The target was the ribosomal silencing factor RsfS from Candidatus Tectomicrobia, possibly a single domain of the full protein.

Target sequence: MLSIEEKTRICALAADSRKANGILVLDVGPLSSIADRFLICSGSSDRQVRAIADAIREELSKQGEKPLAVEGYDQGTWILIDCADLILHVFDDETREFYNLEHLWHQAAKIDVAGLSPAPVAGG

The site was a largely hydrophobic surface formed by helices, strands and adjoining loops. The binder was a 115-residue nanobody (VHH), numbered sequentially along the chain rather than by an antibody scheme.

Starting sequence: EVQLVESGGGLVQAGESLRLSCAASGSISRIIMMGWYRQPPGKQREGVAAISDYGGTEYAESVKGRFAISKANAKNTVYLQMNSLRPEDTAVYYCKVLSLGGDYWGQGTQVTVSS

A model of the two together, with the target as the first chain:
């Protein structure tokens, strides 16, 4: 099955392919038994949020991986994809700012994902 | 049906303390975060404090050093200790629980701080 490194890269690139905002990967395993990593990103509309989630699930399926659960899909404001050691959080932009999970988990190390963000934001 | 029940609001003088509590009337499992929000008179609702399942906390700048959030995991209860209260802390305070299975809001408790 996919390593946590392969799974993280596949999900991040899938989210990026649908123009997800602010793709952030946190190493939460040292802090919590819920998972090893969170991937947090957002979309500008419920349709984009669902499209990001769809892309993630499709790319995982191509590798033979199936999430344990998908929550919040119909609402499209916060979709949670439970991939066991990796938890994906796909928010709309407003809901992301409201919950502020990345600041709440600020003690978690950020994981750099090679090949992410083909856009020209090199410093960000 | 799960409902969040807030308590501890009321009228106090500036400089005094209050402790808010929020408890679930049922069972909520797999909680990611619990938090407190407030809506001051004539203003938009704003975040006050949040606590993660691992115990990490986040506070609004306006309350840092004065408010402390804590939780009792066995009771699915979150607390807000509010010290050195100021008139601008006057608001309806709401608790929030975000879980893997959904999110929940309380109905709110009024806090009024007189000068």
């Amino acid at each position: 099955m996919l390593s946590i490194e392969e799974k993280t890269r596949i999900c991040a690139l899938a989210a990026d392919s649908r123009k997800a905002n602010g793709i952030l990967v946190l190493d939460v395993g040292p802090l919590s038994s819920i998972a090893d990593r969170f991937l947090i990103c957002s979309g500008s509309s419920d349709r984009q949020v669902r499209a990001i989630a769809d892309a993630i699930r499709e790319e995982l399926s191509k590798q033979g991986e199936k999430p344990l659960a998908v929550e919040g899909y119909d609402q499209g404001t916060w979709i949670l994809i439970d991939c066991a050691d990796l938890i994906l959080h796909v928010f709309d932009d407003e809901t992301r700012e409201f919950y502020n999970l990345e600041h709440l988990w600020h003690q978690a190390a950020k994981i750099d994902v090679a090949g992410l963000s083909p856009a020209p934001v090199a410093g960000g | 049906e799960v409902q969040l029940v807030e308590s501890g609001g009321g009228l106090v003088q500036a400089g005094e303390s209050l402790r808010l509590s929020c408890a679930a009337s049922g069972s909520i499992s797999r909680i990611i975060m619990m938090g407190w929000y407030r809506q001051p008179p004539g203003k938009q609702r704003e975040g006050v404090a949040a606590i993660s399942d691992y115990g990490g906390t986040e506070y609004a700048e306006s309350v840092k050093g004065r408010f402390a959030i804590s939780k009792a995991n066995a009771k699915n209860t979150v607390y807000l200790q509010m010290n050195s209260l100021r008139p601008e802390d006057t608001a309806v305070y709401y608790c929030k629980v975000l879980s893997l299975g959904g999110d929940y809001w309380g109905q709110g408790t009024q806090v009024t701080v007189s000068s």

All structures and outcomes described here were computational predictions, not experimental results. Initially, CDR2 lay against target L31, S32, I34 and H103 to W105, while CDR3 reached target W78, L80 and Y99. Mutations always refer to the binder. Each variant was built on and compared with the reference, the best design up to that point.

The first variant was D53M/S99M. In CDR2, D53 had hydrogen-bonded to target S32 and contacted I34 and W105, whereas S99 in CDR3 had no stable partner. Predicted binding fell sharply, and no reliable complex emerged. Loss of the S32 hydrogen bond may have contributed, although the mutations were not tested separately.

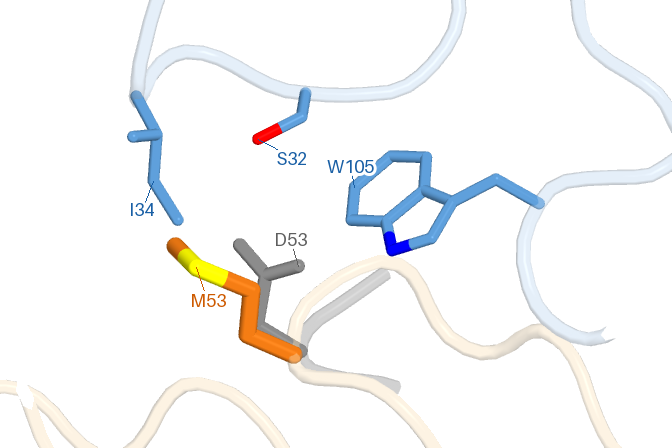
D53M superposed on the reference pose near target S32, I34 and W105, with the old side chain gray, the new one orange and target residues blue. Each close-up shows one of several predicted models, with close polar atoms joined by dashes; some don't hold up in repeat predictions, and the text doesn't count them.

S52K replaced a small CDR2 residue lying against target L104 and W105. Introducing it greatly lowered the predicted affinity and left the binding mode uncertain. A long, charged side chain was probably hard to accommodate against this hydrophobic pair.

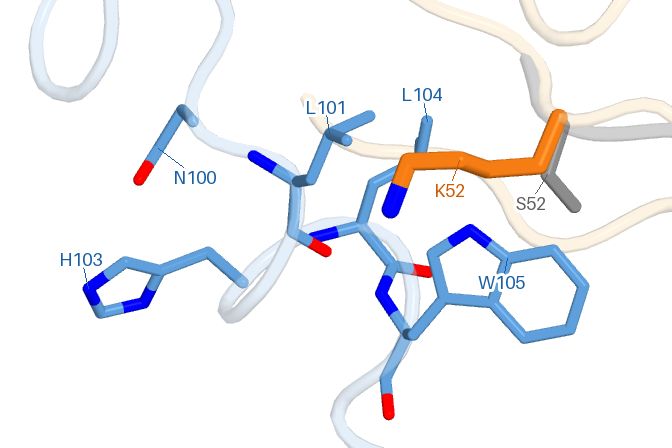
S52K superposed on the reference pose near target H103, L104 and W105.

S52N changed the same serine beside target L104 and W105. Modelled affinity improved, and this variant became the reference. N52 kept both contacts and added a hydrogen bond to the L104 backbone, while binder Y54 lost its own bond to that backbone. The compact, neutral amide apparently satisfied the main chain without disturbing the packing.

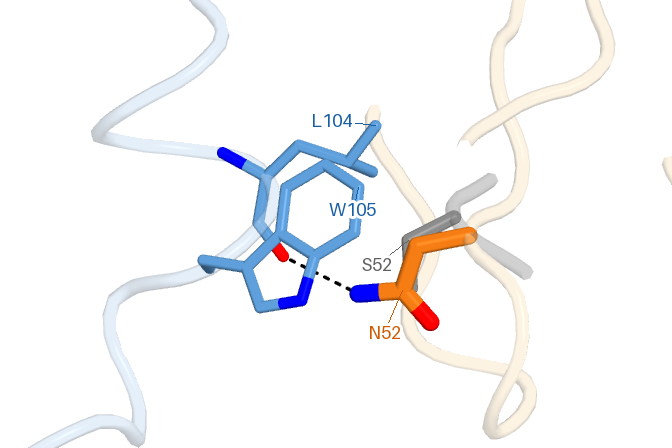
S52N with target L104 and W105.

In E58T/L98I, the CDR2 glutamate had rested on target H103 and L104, and the CDR3 leucine on W78 and L80. Binding was predicted to improve, and both mutations were carried forward. T58 hydrogen-bonded to H103 and still contacted L104. I98 retained W78, while binder L100 took over the contact with L80. Either the new bond or the repacking could have accounted for the gain.

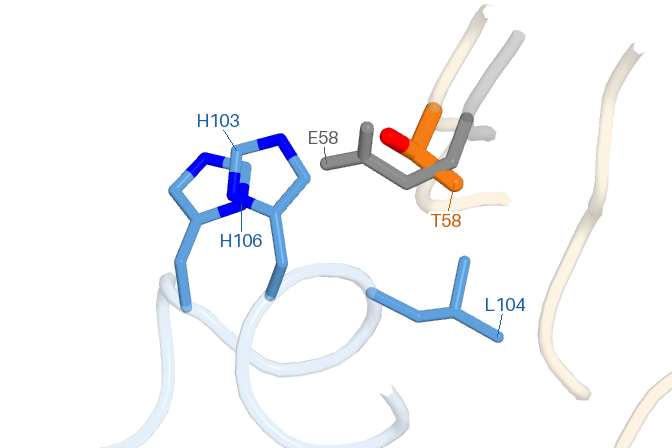
E58T with target H103, L104 and H106.

K96Y altered a CDR3 lysine that packed against target Y99. With it applied, expected binding was maintained, and the reference was kept. Y96 also contacted Y99, while binder R45 gained target F98 and binder Y37 lost Y99. The ring seemed to offer packing comparable to that of the lysine's aliphatic stem.

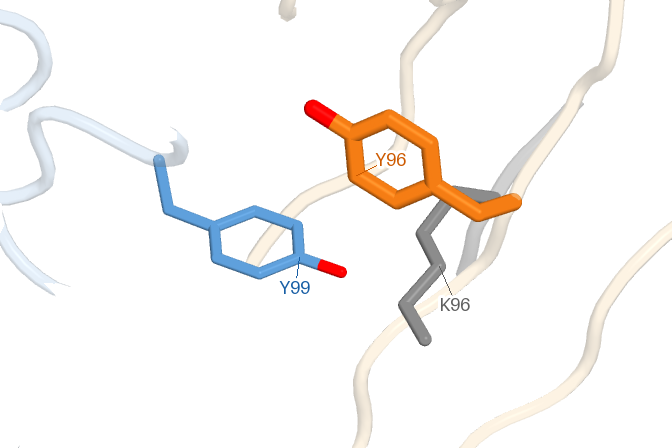
K96Y with target Y99.

T57L affected a CDR2 residue that only grazed target L104 and H106. The variant was predicted to be strongly affinity-lowering, and its placement on the target was unreliable. Such marginal contacts did not explain the loss, though the β-branched threonine may have supported the shape of CDR2.

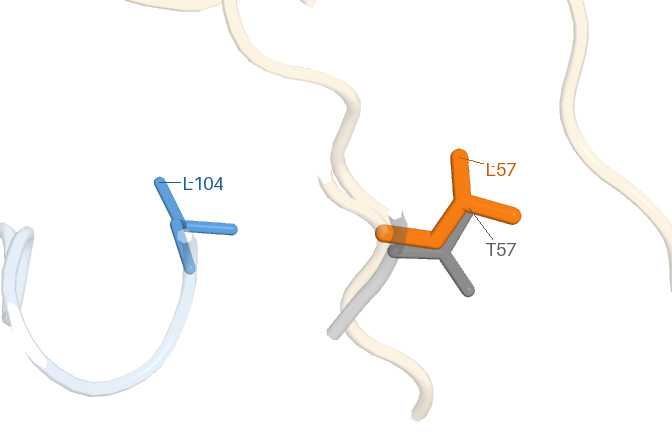
T57L with target L104.

I32L/Y54R changed a CDR1 contact with target F38 and a CDR2 contact with L31 and W105. Computed binding dropped steeply, with no well-defined pose. Placing a charge where an aromatic ring had met hydrophobic residues was a plausible cause, but an effect of I32L could not be excluded.

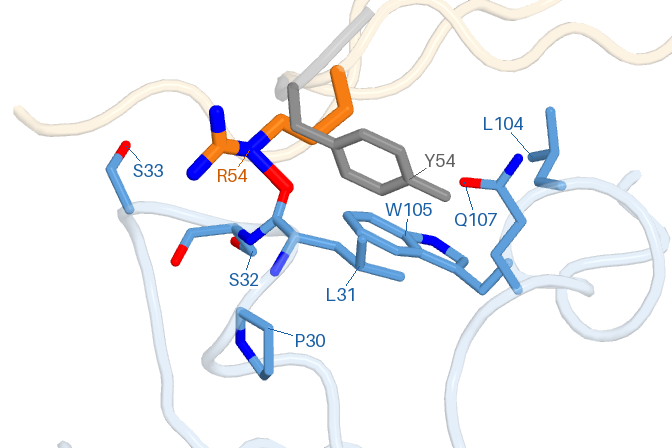
Y54R with target L31, S32, L104 and W105.

Y54V/L100T replaced the same tyrosine and a CDR3 leucine that sat against target I34, L80 and I87. The pair markedly lowered the predicted affinity. V54 scarcely reached L31, S32 or W105, and T100 contacted target D82 instead of the hydrophobic cluster. Both side chains were probably too short to preserve the packing.

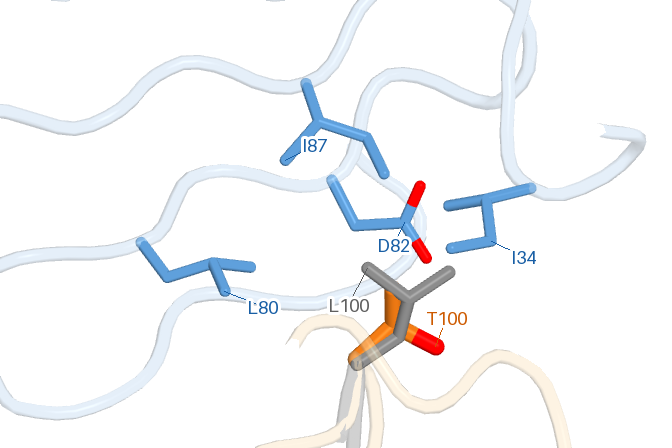
L100T with target I34, L80, D82 and I87.

In T58K/I98G, the threonine had hydrogen-bonded to target H103 and touched L104, and the isoleucine had covered W78. Modelled affinity worsened substantially. K58 still contacted H103 and L104 but bonded to the target Y99 backbone instead, and G98 had no steady partner. Uncovering W78, loosening CDR3 with glycine or losing the H103 bond could each have been costly.

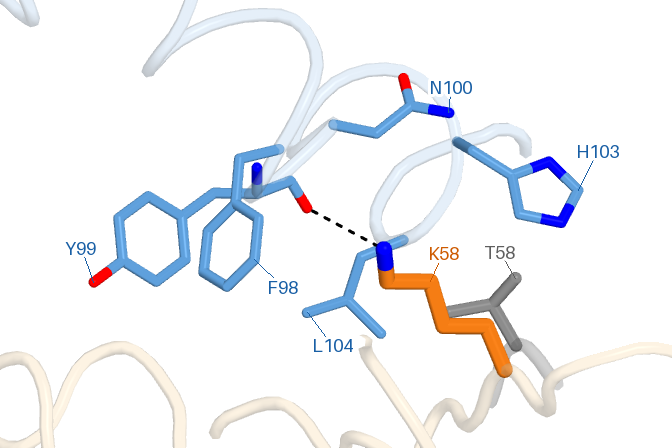
T58K with target Y99, H103 and L104.

N52D/Y54F altered the asparagine bonded to the target L104 backbone and the tyrosine lying on L31 and W105. Binding was predicted to weaken greatly, and no dependable complex was obtained. Aspartate resembles asparagine in shape, but it adds a charge and cannot normally donate a hydrogen bond. That change or the missing tyrosine hydroxyl may have been responsible.

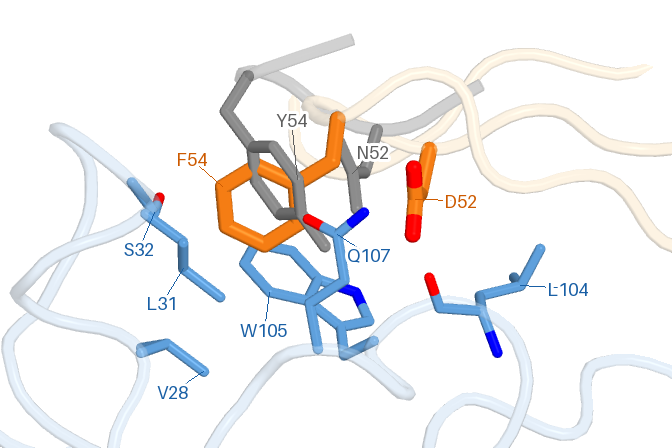
N52D/Y54F with target L31, L104 and W105.

I31W enlarged a CDR1 residue that made only glancing contact with target I34. With this mutation, expected binding was reduced. W31 remained just as peripheral, so the added bulk gained no packing, and the contacts offered no reason for the decline.

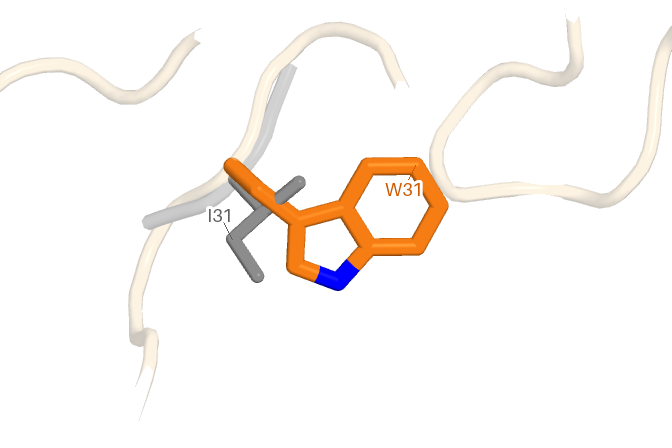
I31W, with no target residue close enough to be drawn.

G101N added a side chain at a CDR3 position that lightly brushed target E71. The variant was predicted to be affinity-preserving and was not adopted. N101 likewise only skimmed E71, suggesting that there was room for a side chain but that asparagine found no useful partner.

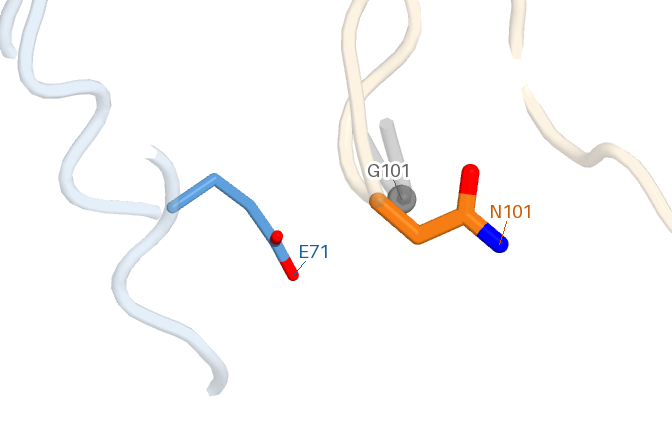
G101N with target E71.

I31R/D53I changed the isoleucine near target I34 and the aspartate that bonded to S32 and contacted I34 and W105. Computed binding was far weaker, and the pose could not be assigned with confidence. As with D53M, a nonpolar residue could not supply the S32 hydrogen bond, although I31R may also have contributed.

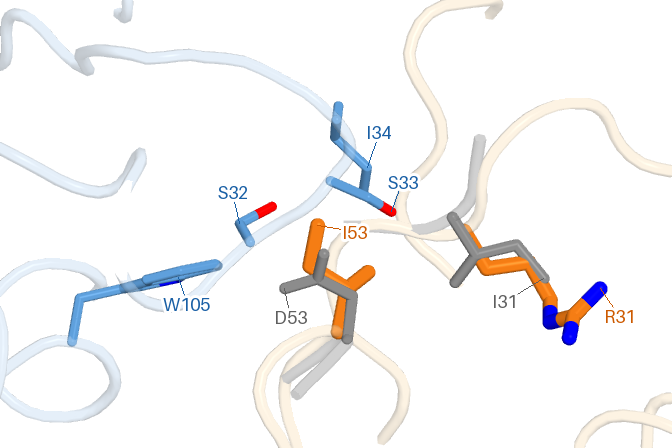
I31R/D53I superposed on the reference pose near target S32, S33, I34 and W105.

N52E/Y54W enlarged both CDR2 residues facing target W105, which had also engaged the L104 backbone and L31, respectively. Introducing them severely lowered the predicted affinity and gave no credible binding mode. Glutamate lacked the amide donor, and the two larger side chains may have crowded the site.

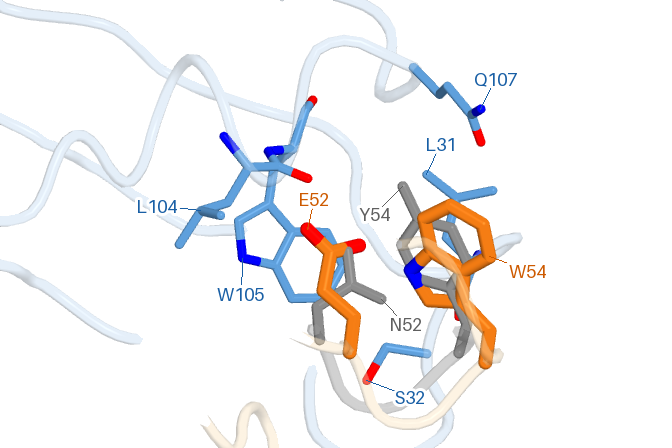
N52E/Y54W with target L31, L104 and W105.

N52Y/G56Y replaced the asparagine bonded to the target L104 backbone and a CDR2 glycine at the edge of the same leucine. Modelled affinity worsened considerably, and no trustworthy pose was found. The rings may not have fitted, or the loop may have needed the backbone freedom of glycine.

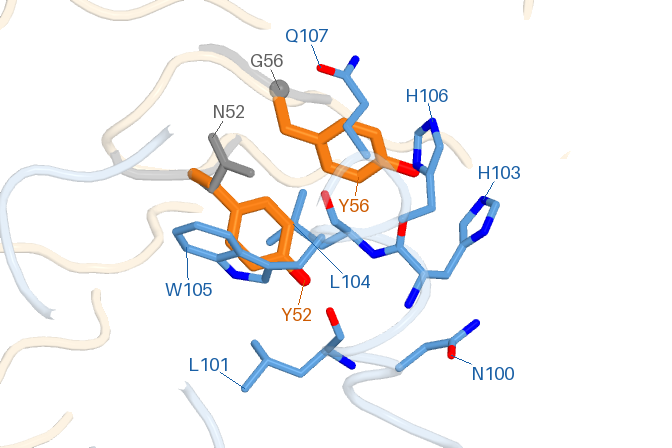
N52Y/G56Y superposed on the reference pose near target H103, L104 and W105.

K96Y/G101R combined changes to the lysine on target Y99 and the glycine near E71. Binding was predicted to improve, and this variant became the reference. Y96 retained Y99, while R101 packed against target A69 and formed a salt bridge with D82, which binder R30 relinquished. Binder M33 also gained target L101. Because K96Y alone had been neutral, the arginine was the likelier source of the gain, though the two may have cooperated.

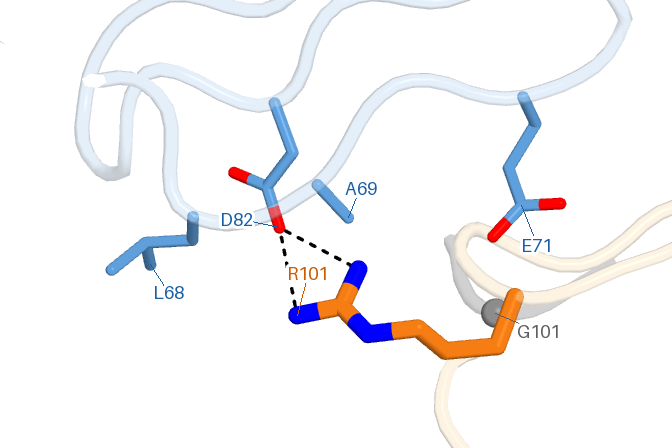
G101R with target L68, A69, E71 and D82.

In L100K/R101L, the leucine had packed on target I34, L80 and I87, and the arginine had engaged A69 and D82. With both replaced, expected binding was reduced. K100 took over the D82 salt bridge, bonded to the I34 backbone and kept I87, but lost L80, while L101 only brushed E71. The new polar contacts apparently did not make up for the lost hydrophobic packing.

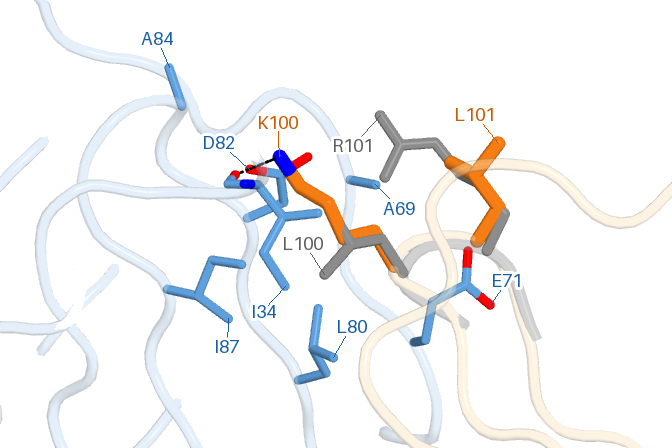
L100K/R101L with target I34, A69, L80, D82 and I87.

D53E/Y54F made conservative changes to the aspartate on target S32 and I34 and the tyrosine on L31 and W105. The variant was predicted to be strongly affinity-lowering. E53 nevertheless kept the S32 bond and added bonds to target S33, F54 packed as the tyrosine had, and binder M33 exchanged target L101 for Y99. These contacts did not explain so large a loss.

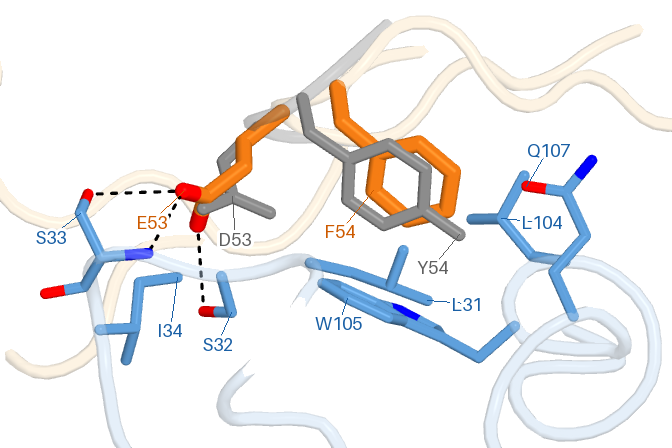
D53E/Y54F with target L31, S32, S33, I34 and W105.

M33Y/N52T changed a CDR1 methionine lying on target L101 and L104, together with the asparagine bonded to the L104 backbone. Computed binding fell sharply. Y33 kept both leucines and added target Y99. T52 still contacted L104 and W105, but the backbone bond passed back to binder Y54. The shorter threonine or the rigid ring at position 33 may have impaired the fit.

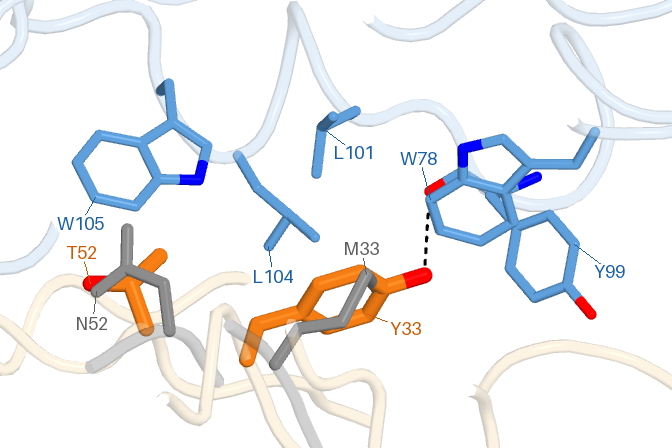
M33Y/N52T with target Y99, L101, L104 and W105.

The best design overall was the K96Y/G101R variant, which carried S52N/E58T/K96Y/L98I/G101R relative to the start. It was predicted to bind far better than the starting nanobody, with a confidently modelled interface.

Final sequence: EVQLVESGGGLVQAGESLRLSCAASGSISRIIMMGWYRQPPGKQREGVAAINDYGGTTYAESVKGRFAISKANAKNTVYLQMNSLRPEDTAVYYCYVISLRGDYWGQGTQVTVSS

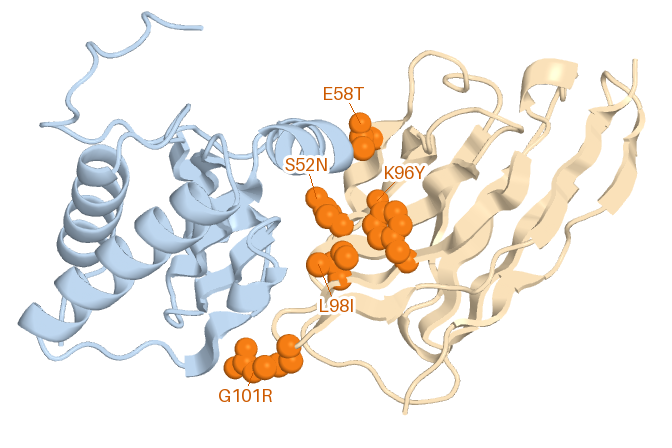
The final complex, with the target pale blue, the binder pale orange and side chains that differ from the start shown as orange spheres.

Overall, the predictions favored a closely fitted CDR2 around target L104 and W105. The clearest preference was for a compact, neutral amide at binder position 52 that could bond to the L104 backbone. The best design supported it with binder D53 bonded to target S32, Y54 on target L31 and W105, and T58 bonded to target H103. In CDR3, the models favored branched hydrophobic residues at position 98, over target W78, and position 100, against target I34, L80 and I87. They also favored an arginine at 101 reaching target D82, tested alongside Y96, while either lysine or tyrosine at 96 served against target Y99.

Changes to avoid, on these predictions, were charged or bulky residues at binder position 52, leucine at 57, tryptophan at 31 and loss of hydrophobic bulk at 98 or 100. Every variant that replaced binder D53 or Y54 also fared much worse, even with conservative substitutions, although each carried a second mutation that may have shared the cost.